Designing a minibinder against a DUF1440 domain-containing protein from Pseudonocardiaceae

Target sequence: MVLQRIASEVGKGVFAGIGGTVAMTASSTAEMKLRGGKSSTTPAEALCTLLGVETLGETEKNRLTNLVHWSYGTGLGALRGLIAAGGIRGVKAAALFFGLVWGGEQLGLPALKVSPPITEWTGEMIASDVAHHLVYALGTTVGYELIQRG

Starting binder: PKELVKKFFKKRAEEFEATEKDLKKIIKKYKDGDSPKDKKIVKVATILLAMAKVDKQQVKEVLKAL

Predicted structure:
Amino acid sequence: MVLQRIASEVGKGVFAGIGGTVAMTASSTAEMKLRGGKSSTTPAEALCTLLGVETLGETEKNRLTNLVHWSYGTGLGALRGLIAAGGIRGVKAAALFFGLVWGGEQLGLPALKVSPPITEWTGEMIASDVAHHLVYALGTTVGYELIQRG
Amino acid sequence: PKELVKKFFKKRAEEFEATEKDLKKIIKKYKDGDSPKDKKIVKVATILLAMAKVDKQQVKEVLKAL
């Protein structure tokens, strides 16, 4: 019974992560269009660093970034499902999820040498990164609530 | 707005399909290499190919629901 409930919540969480991933893609794309910047390849670079593979060209890196971004965003939805299995919902769940995801990235990405530590960031970089991850966490939570109601 | 969402997910499916093709070419190119680098490339590309297949299936399931 407990394993079945955890599996059910994790499954709902993974599909809810689609909602968060789409939301964050939209907010990141909007920022790029307004500011003229480039999308990040950090998830792809983290994977390449972990496995030591540097053979990809720019087109393949961009496709890989999209793949890893999608896999990462939807996969982290499993964590949102675990939070729901613990009985936490609504805004509290979104806040906890954001803290775990964003906080984990601040430790993990510098450790993989694909991002400078947050101490080297400008305030603008921090604000932008926090905003997009909040969009992701809220989008995942909204996605979870929609699945739960349906 | 529903047609825009469908277009978005159809594009995602096409992108994952293209990624599968890229990764299959990489695996084929390096599968017979003996160097540790070649073996690592094949290993990583195989993992990424599995991820692309899963992500493509997720998108197809969403499209069925739309």

All structures and binding outcomes here are computed predictions, not measurements.

1. The model says A18G with D55N weakens the interface relative to the starting design. In the binder's first helix, A18 rests against target R63, which glycine hardly reaches. In the second helix, D55 lies against target W70 and S71 and hydrogen bonds to both the side chain and backbone of S71; asparagine keeps only the side-chain bond. Either loss could matter, as could glycine's tendency to loosen a helix. The starting design remains the incumbent, meaning the best so far.

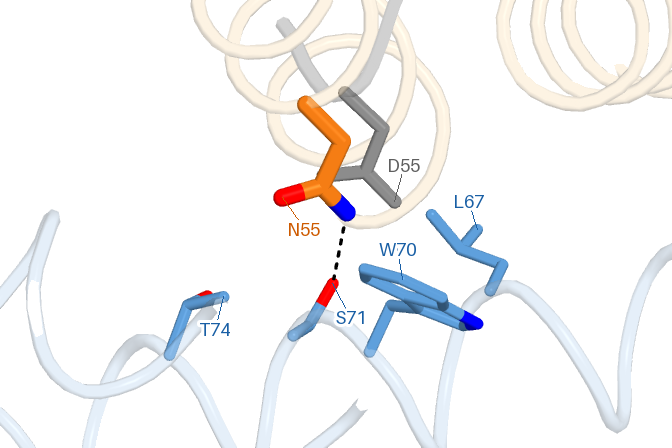
D55N near target L67, W70, S71 and T74, with the old side chain gray, the new one orange and target residues blue. Each close-up shows one of several predicted models, with close polar atoms joined by dashes; some don't hold up in repeat predictions, and the text doesn't count them.

2. What the F8L, K40R, D55H variant does to predicted binding is essentially nothing. The smaller L8 largely gives up target V22, and binder F9 loses target W70. R40 settles against target L50, where lysine only grazed target L51. H55 stays against target W70 and S71 but drops the backbone hydrogen bond. Small gains and losses may be cancelling, and none of these mutations is kept.

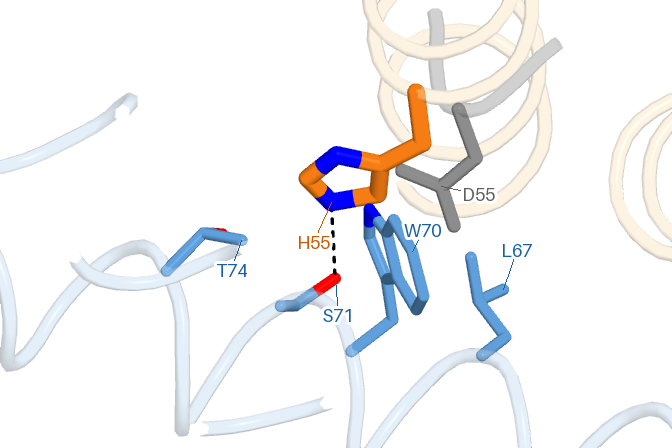
D55H with target L67, W70, S71 and T74.

3. The predicted binding verdict on E15P with A18R: worsened. R18 puts a positive charge close to target R63, where alanine offered a small, neutral surface. E15 brushed target R63 and N66, while proline brushes only N66 and lacks the backbone NH that a helix uses. New hydrogen bonds appear elsewhere, but binder A52 loses target L67. Charge repulsion and helix strain are both plausible causes, and the incumbent stays.

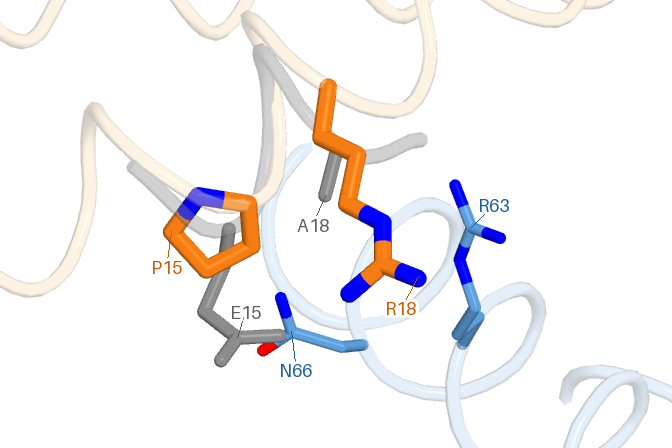
A18R and E15P beside target R63 and N66.

4. Under D55M, the computed affinity does not appreciably move. Methionine gives up the hydrogen bonds to target S71 and lies across target L67, W70, S71 and T74. Nearby, binder F8 shifts from target V22 to W70, while binder F9 loses its packing and Q58 its hydrogen bond with that tryptophan. The mutation is not kept, but it suggests that nonpolar contact can stand in for hydrogen bonding at position 55.

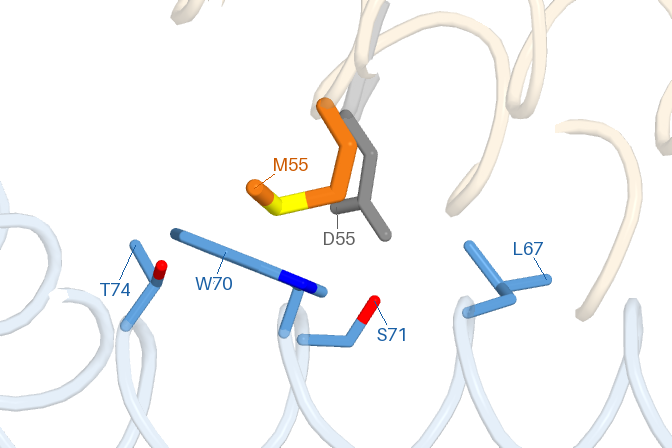
D55M among target L67, W70, S71 and T74.

5. The model says A18G with V59A weakens the interface. Glycine again leaves target R63 almost untouched. In the second helix, V59 leaned on target W70, whereas alanine makes no lasting contact. Binder Q58 also loses its hydrogen bond to that ring, although binder F8 gains contact with it. Both mutations remove nonpolar surface, so either could be responsible, and both are dropped.

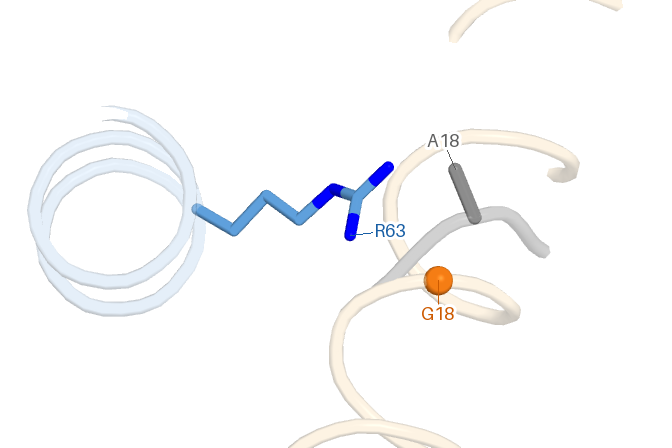
A18G next to target R63.

6. What R12Q does to predicted binding, relative to the incumbent, is improve it. The arginine in the first helix only skimmed target N66 and W70. Glutamine hydrogen bonds to N66 and lies against W70, so a shorter, neutral amide appears to fit this spot better. Target W70 also gains binder F8 as a partner, while losing its packing with binder D55 and V59 and its hydrogen bond to binder Q58. R12Q is carried forward.

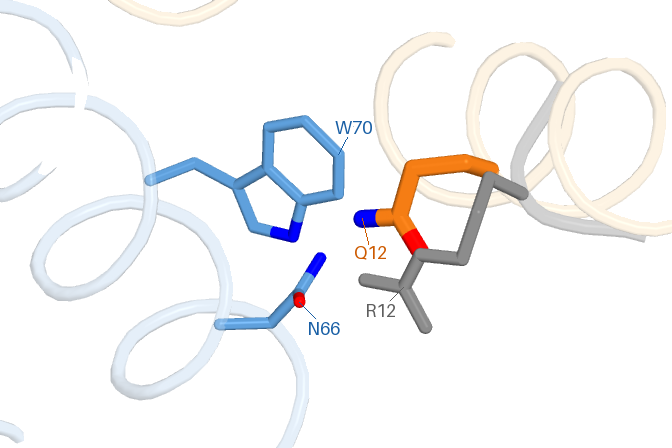
R12Q with target N66 and W70.

7. The modelled binding verdict on P1G with Q58L: improved. Binder position 1 has no stable target contact as either residue. Q58, in the second helix, hovered at the edge of target V14, F15, I18 and T74, and leucine now sits against V14, F15 and T74. Binder Q12 adds a hydrogen bond to target W70, and binder D55 regains contact with that ring. Matching a mostly hydrophobic patch with leucine is the likelier explanation, though it is not isolated. Both mutations join the incumbent.

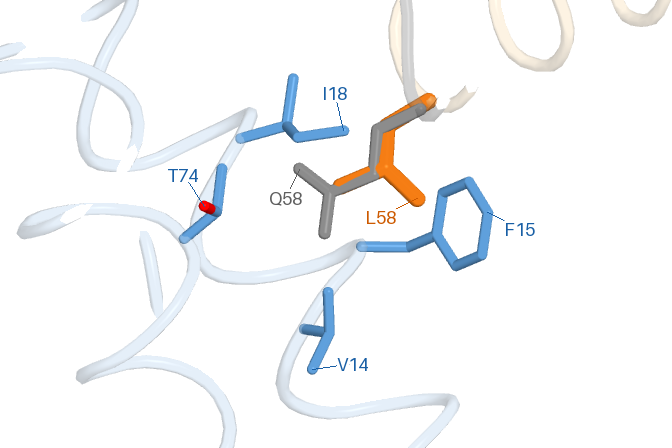
Q58L near target V14, F15, I18 and T74.

8. Under I41V with D55L, the expected affinity stays about level. Valine preserves the second helix's contact with target V53, a loop residue. L55 keeps target W70 and S71, exchanging the hydrogen bonds to S71 for contact with target T74, much as methionine did. Other changes run both ways: binder L58 trades target V14 for I18, binder T19 and Y30 gain contacts, and binder F9 and E61 lose some. The incumbent is unchanged.

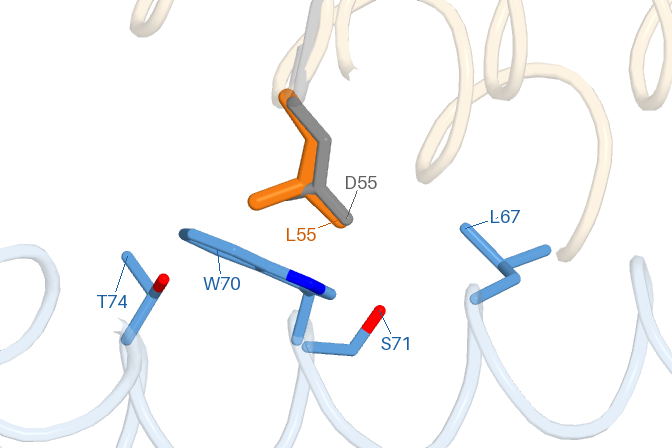
D55L with target L67, W70, S71 and T74.

9. The model says I41V alone leaves the interface about as strong as before. Valine still meets target V53 and also reaches target L51, while binder Y30 comes up against V53. A slightly smaller branched side chain seems adequate here, but it is not adopted. This also suggests that the previous round was not hiding a large effect of D55L.

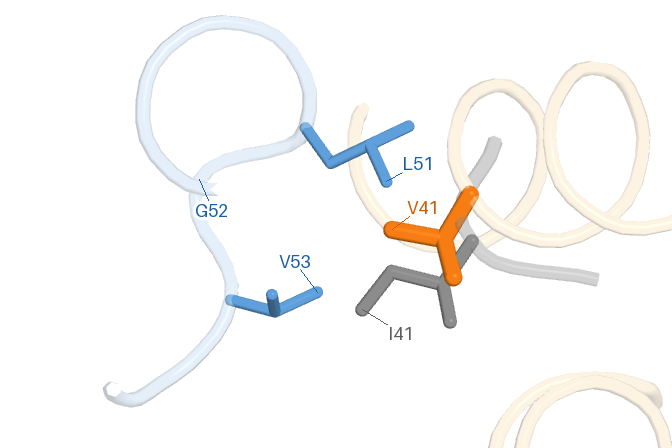
I41V beside target L51, G52 and V53.

10. What Y30N with V44I does to computed binding is next to nothing. Neither tyrosine nor asparagine at position 30, in the first helix, holds a contact with the target. In the second helix, isoleucine keeps valine's contact with target L51 and extends to target L50. There is apparently room for the extra carbon, but the pair brings no clear benefit and is set aside.

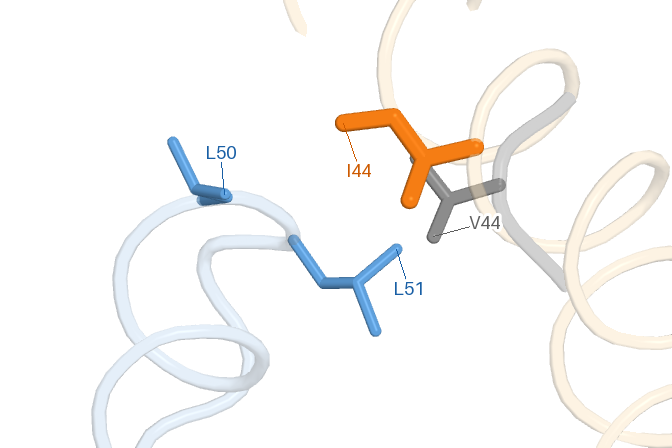
V44I near target L50 and L51.

11. The predicted binding verdict on V44W, A52W and D55T together: greatly worsened. In the incumbent, these second-helix positions meet target L51, target L67, and target W70 and S71, respectively. The variant cannot be placed reliably on the target, so its new contacts are unknown. Bulky tryptophans replacing small interface residues could well hold the helix away from the target, though no single mutation can be blamed. All are discarded.

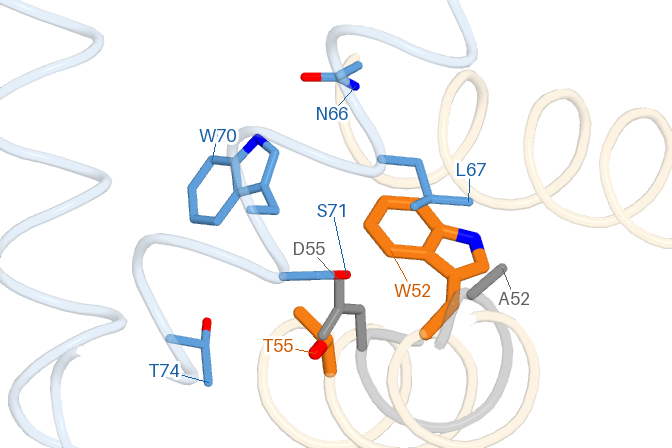
D55T and A52W with target N66, L67, W70, S71 and T74.

12. Under V5L, F9L and D55L, the predicted affinity moves upward. In the first helix, L5 reaches target V22, which valine did not. F9 lay against target I18, V22 and W70, whereas L9 only skims the latter two. L55 again covers target W70, S71 and T74 without aspartate's hydrogen bonds. Binder F8 gains target T25, and binder L58 loses target V14. Since D55L looked neutral earlier, the gain may come from the first-helix changes or from the leucines fitting together. All three are carried forward.

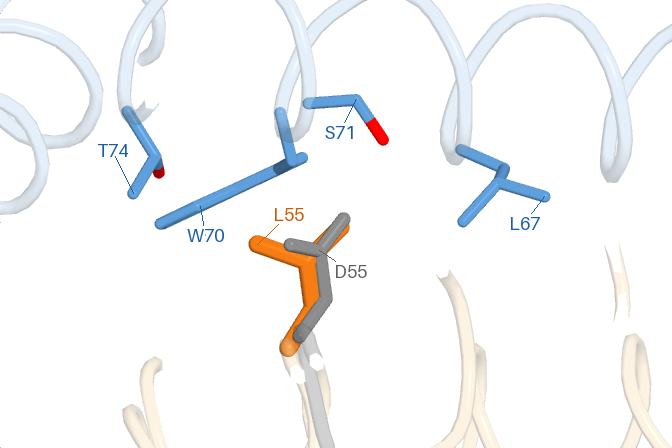
D55L among target L67, W70, S71 and T74.

13. The model says F8Y with L58I weakens the interface. Tyrosine retains target V22 and W70 but loses target T25, while isoleucine touches target F15 and I18 just as leucine did. The added hydroxyl may fit poorly, or isoleucine's branching near the backbone may suit the helix less well. This round cannot separate those possibilities, and the incumbent keeps F8 and L58.

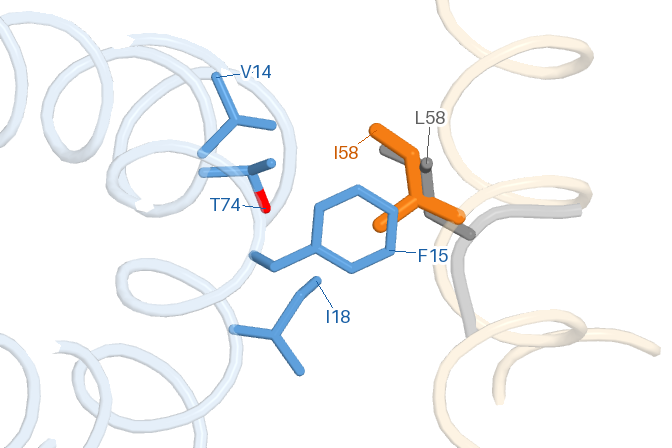
L58I near target V14, F15, I18 and T74.

14. What L9N with I41V does to predicted binding is reduce it sharply. Asparagine loses leucine's light touch on target V22 and W70, and V41 still meets target V53. These modest contact changes do not explain so large a drop. I41V was neutral on an earlier incumbent, which points toward L9N: a polar side chain may disturb the nonpolar packing that supports this part of the binder. Neither mutation is kept.

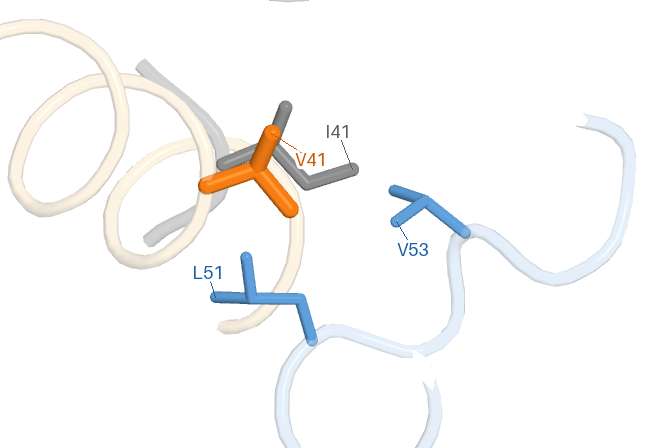
I41V with target L51 and V53.

15. The computed binding verdict on K7R with E14K: steady. Both positions lie in the first helix, and neither has a lasting target contact before or after. One swap conserves charge and the other reverses it, so the flat result probably reflects their place outside the interface. The incumbent stands.

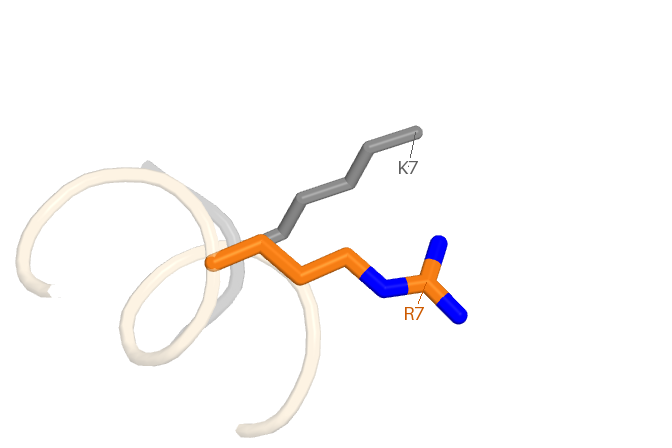
K7R, with no target residue close enough to be drawn.

16. Under K2R with E14K, the expected affinity hardly moves. Position 2, near the start of the first helix, does not engage the target as lysine or arginine, and position 14 again stays clear. These charged side chains presumably face solvent, and the mutations are not adopted.

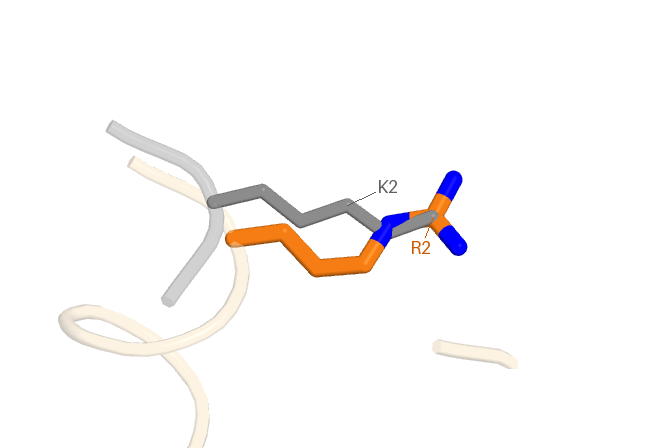
K2R, with no target residue near enough to show.

17. The model says L5Y, A18G and D22A together weaken the interface severely. Y5 keeps target V22 and adds target G19, while G18 nearly loses target R63. Binder D22, also in the first helix, formed a salt bridge with R63 while sitting against the like-charged target E60; alanine contacts neither. Binder T19 and A52 also lose target L67, although binder M51 picks it up and binder K40 gains contacts with the target loop. Losing the hold on target R63 is a plausible cause, but the tyrosine may contribute too. The incumbent stays.

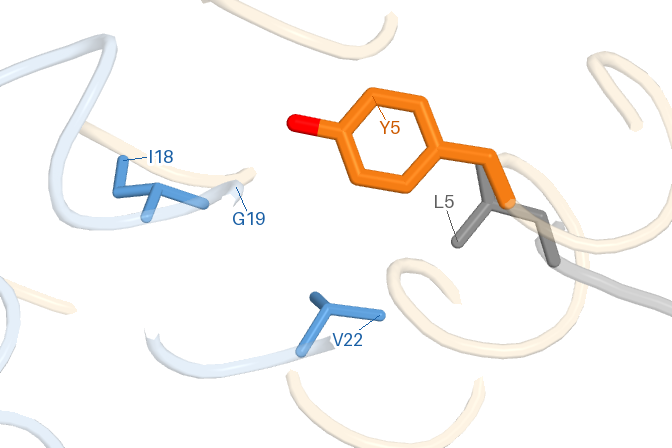
L5Y beside target I18, G19 and V22.

18. What K10R with K11R does to modelled binding is essentially nothing. These first-helix neighbours keep their positive charge and make no persistent target contact in either form. Arginine offers more hydrogen-bond donors than lysine, but apparently finds no target partner here. Neither mutation is retained.

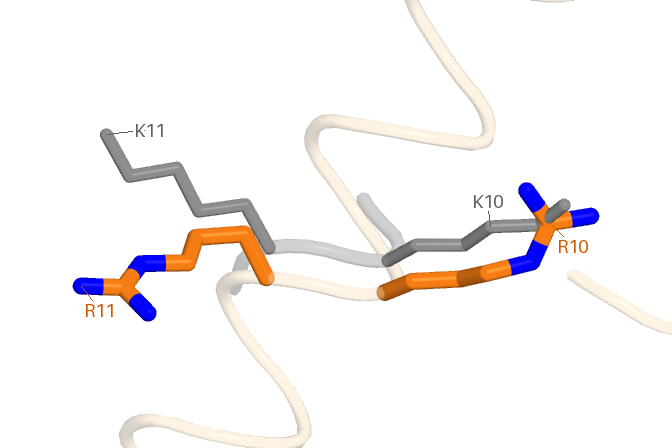
K10R and K11R, with no target residue close enough to appear.

19. The predicted binding verdict on I41V, now alone on the current incumbent: steady. Isoleucine sat against target V53 and valine only grazes it, so close contact there seems dispensable. The mutation is not kept, but it clarifies round 14, which used the same incumbent. The large loss there traces to L9N, at least when paired with V41.

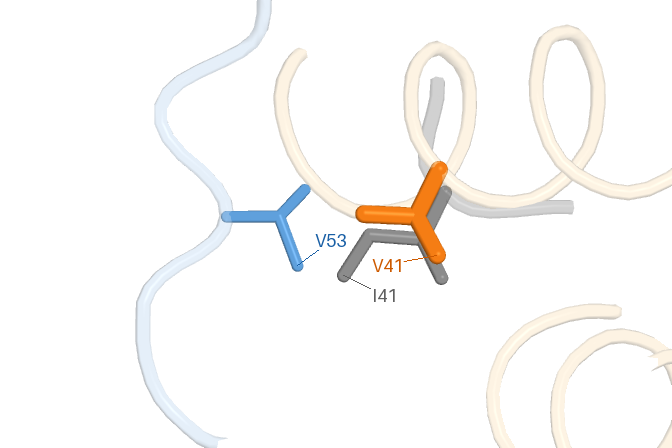
I41V next to target V53.

The best design overall comes from round 12 and carries P1G, V5L, F9L, R12Q, D55L and Q58L. It is predicted to bind far better than the starting design, with a confidently modelled interface.

Final binder: GKELLKKFLKKQAEEFEATEKDLKKIIKKYKDGDSPKDKKIVKVATILLAMAKVLKQLVKEVLKAL

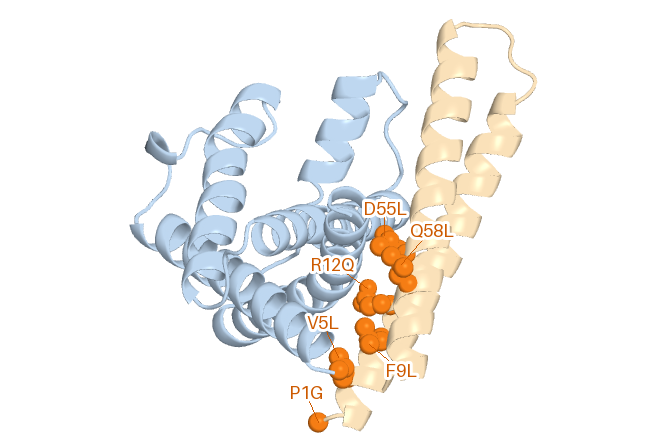
The whole final complex, with the target pale blue, the binder pale orange and side chains that differ from the start as orange spheres.

The predictions favor a mostly hydrophobic two-helix face with a few well-placed polar groups. On the binder's first helix, that means L5 and F8 against target V22, F8 and F16 around target W70, and a glutamine at 12 that hydrogen bonds to target N66 and W70. R12Q is the only improvement shown by a lone mutation. Position 9 appears to need a hydrophobic residue despite its slight target contact. Near target R63, the favored arrangement is a small alanine at 18 and an aspartate at 22 for the salt bridge, though neither was changed in isolation.

On the second helix, the predictions favor modest nonpolar side chains at 41 and 44 facing target V53 and L51, with binder L48 and A52 against target L67. Leucine at 58, alongside binder V62, covers target F15 and I18. Position 55 is permissive: the best design has leucine, but aspartate and methionine fare similarly where they are compared.

The changes to avoid, by these predictions, are asparagine at 9 and the combinations that put glycine or arginine at 18, proline at 15, alanine at 22 or 59, or tryptophans at 44 and 52. Even the conservative pairing of F8Y with L58I is disfavored. Swapping charged residues outside the interface brings no predicted gain.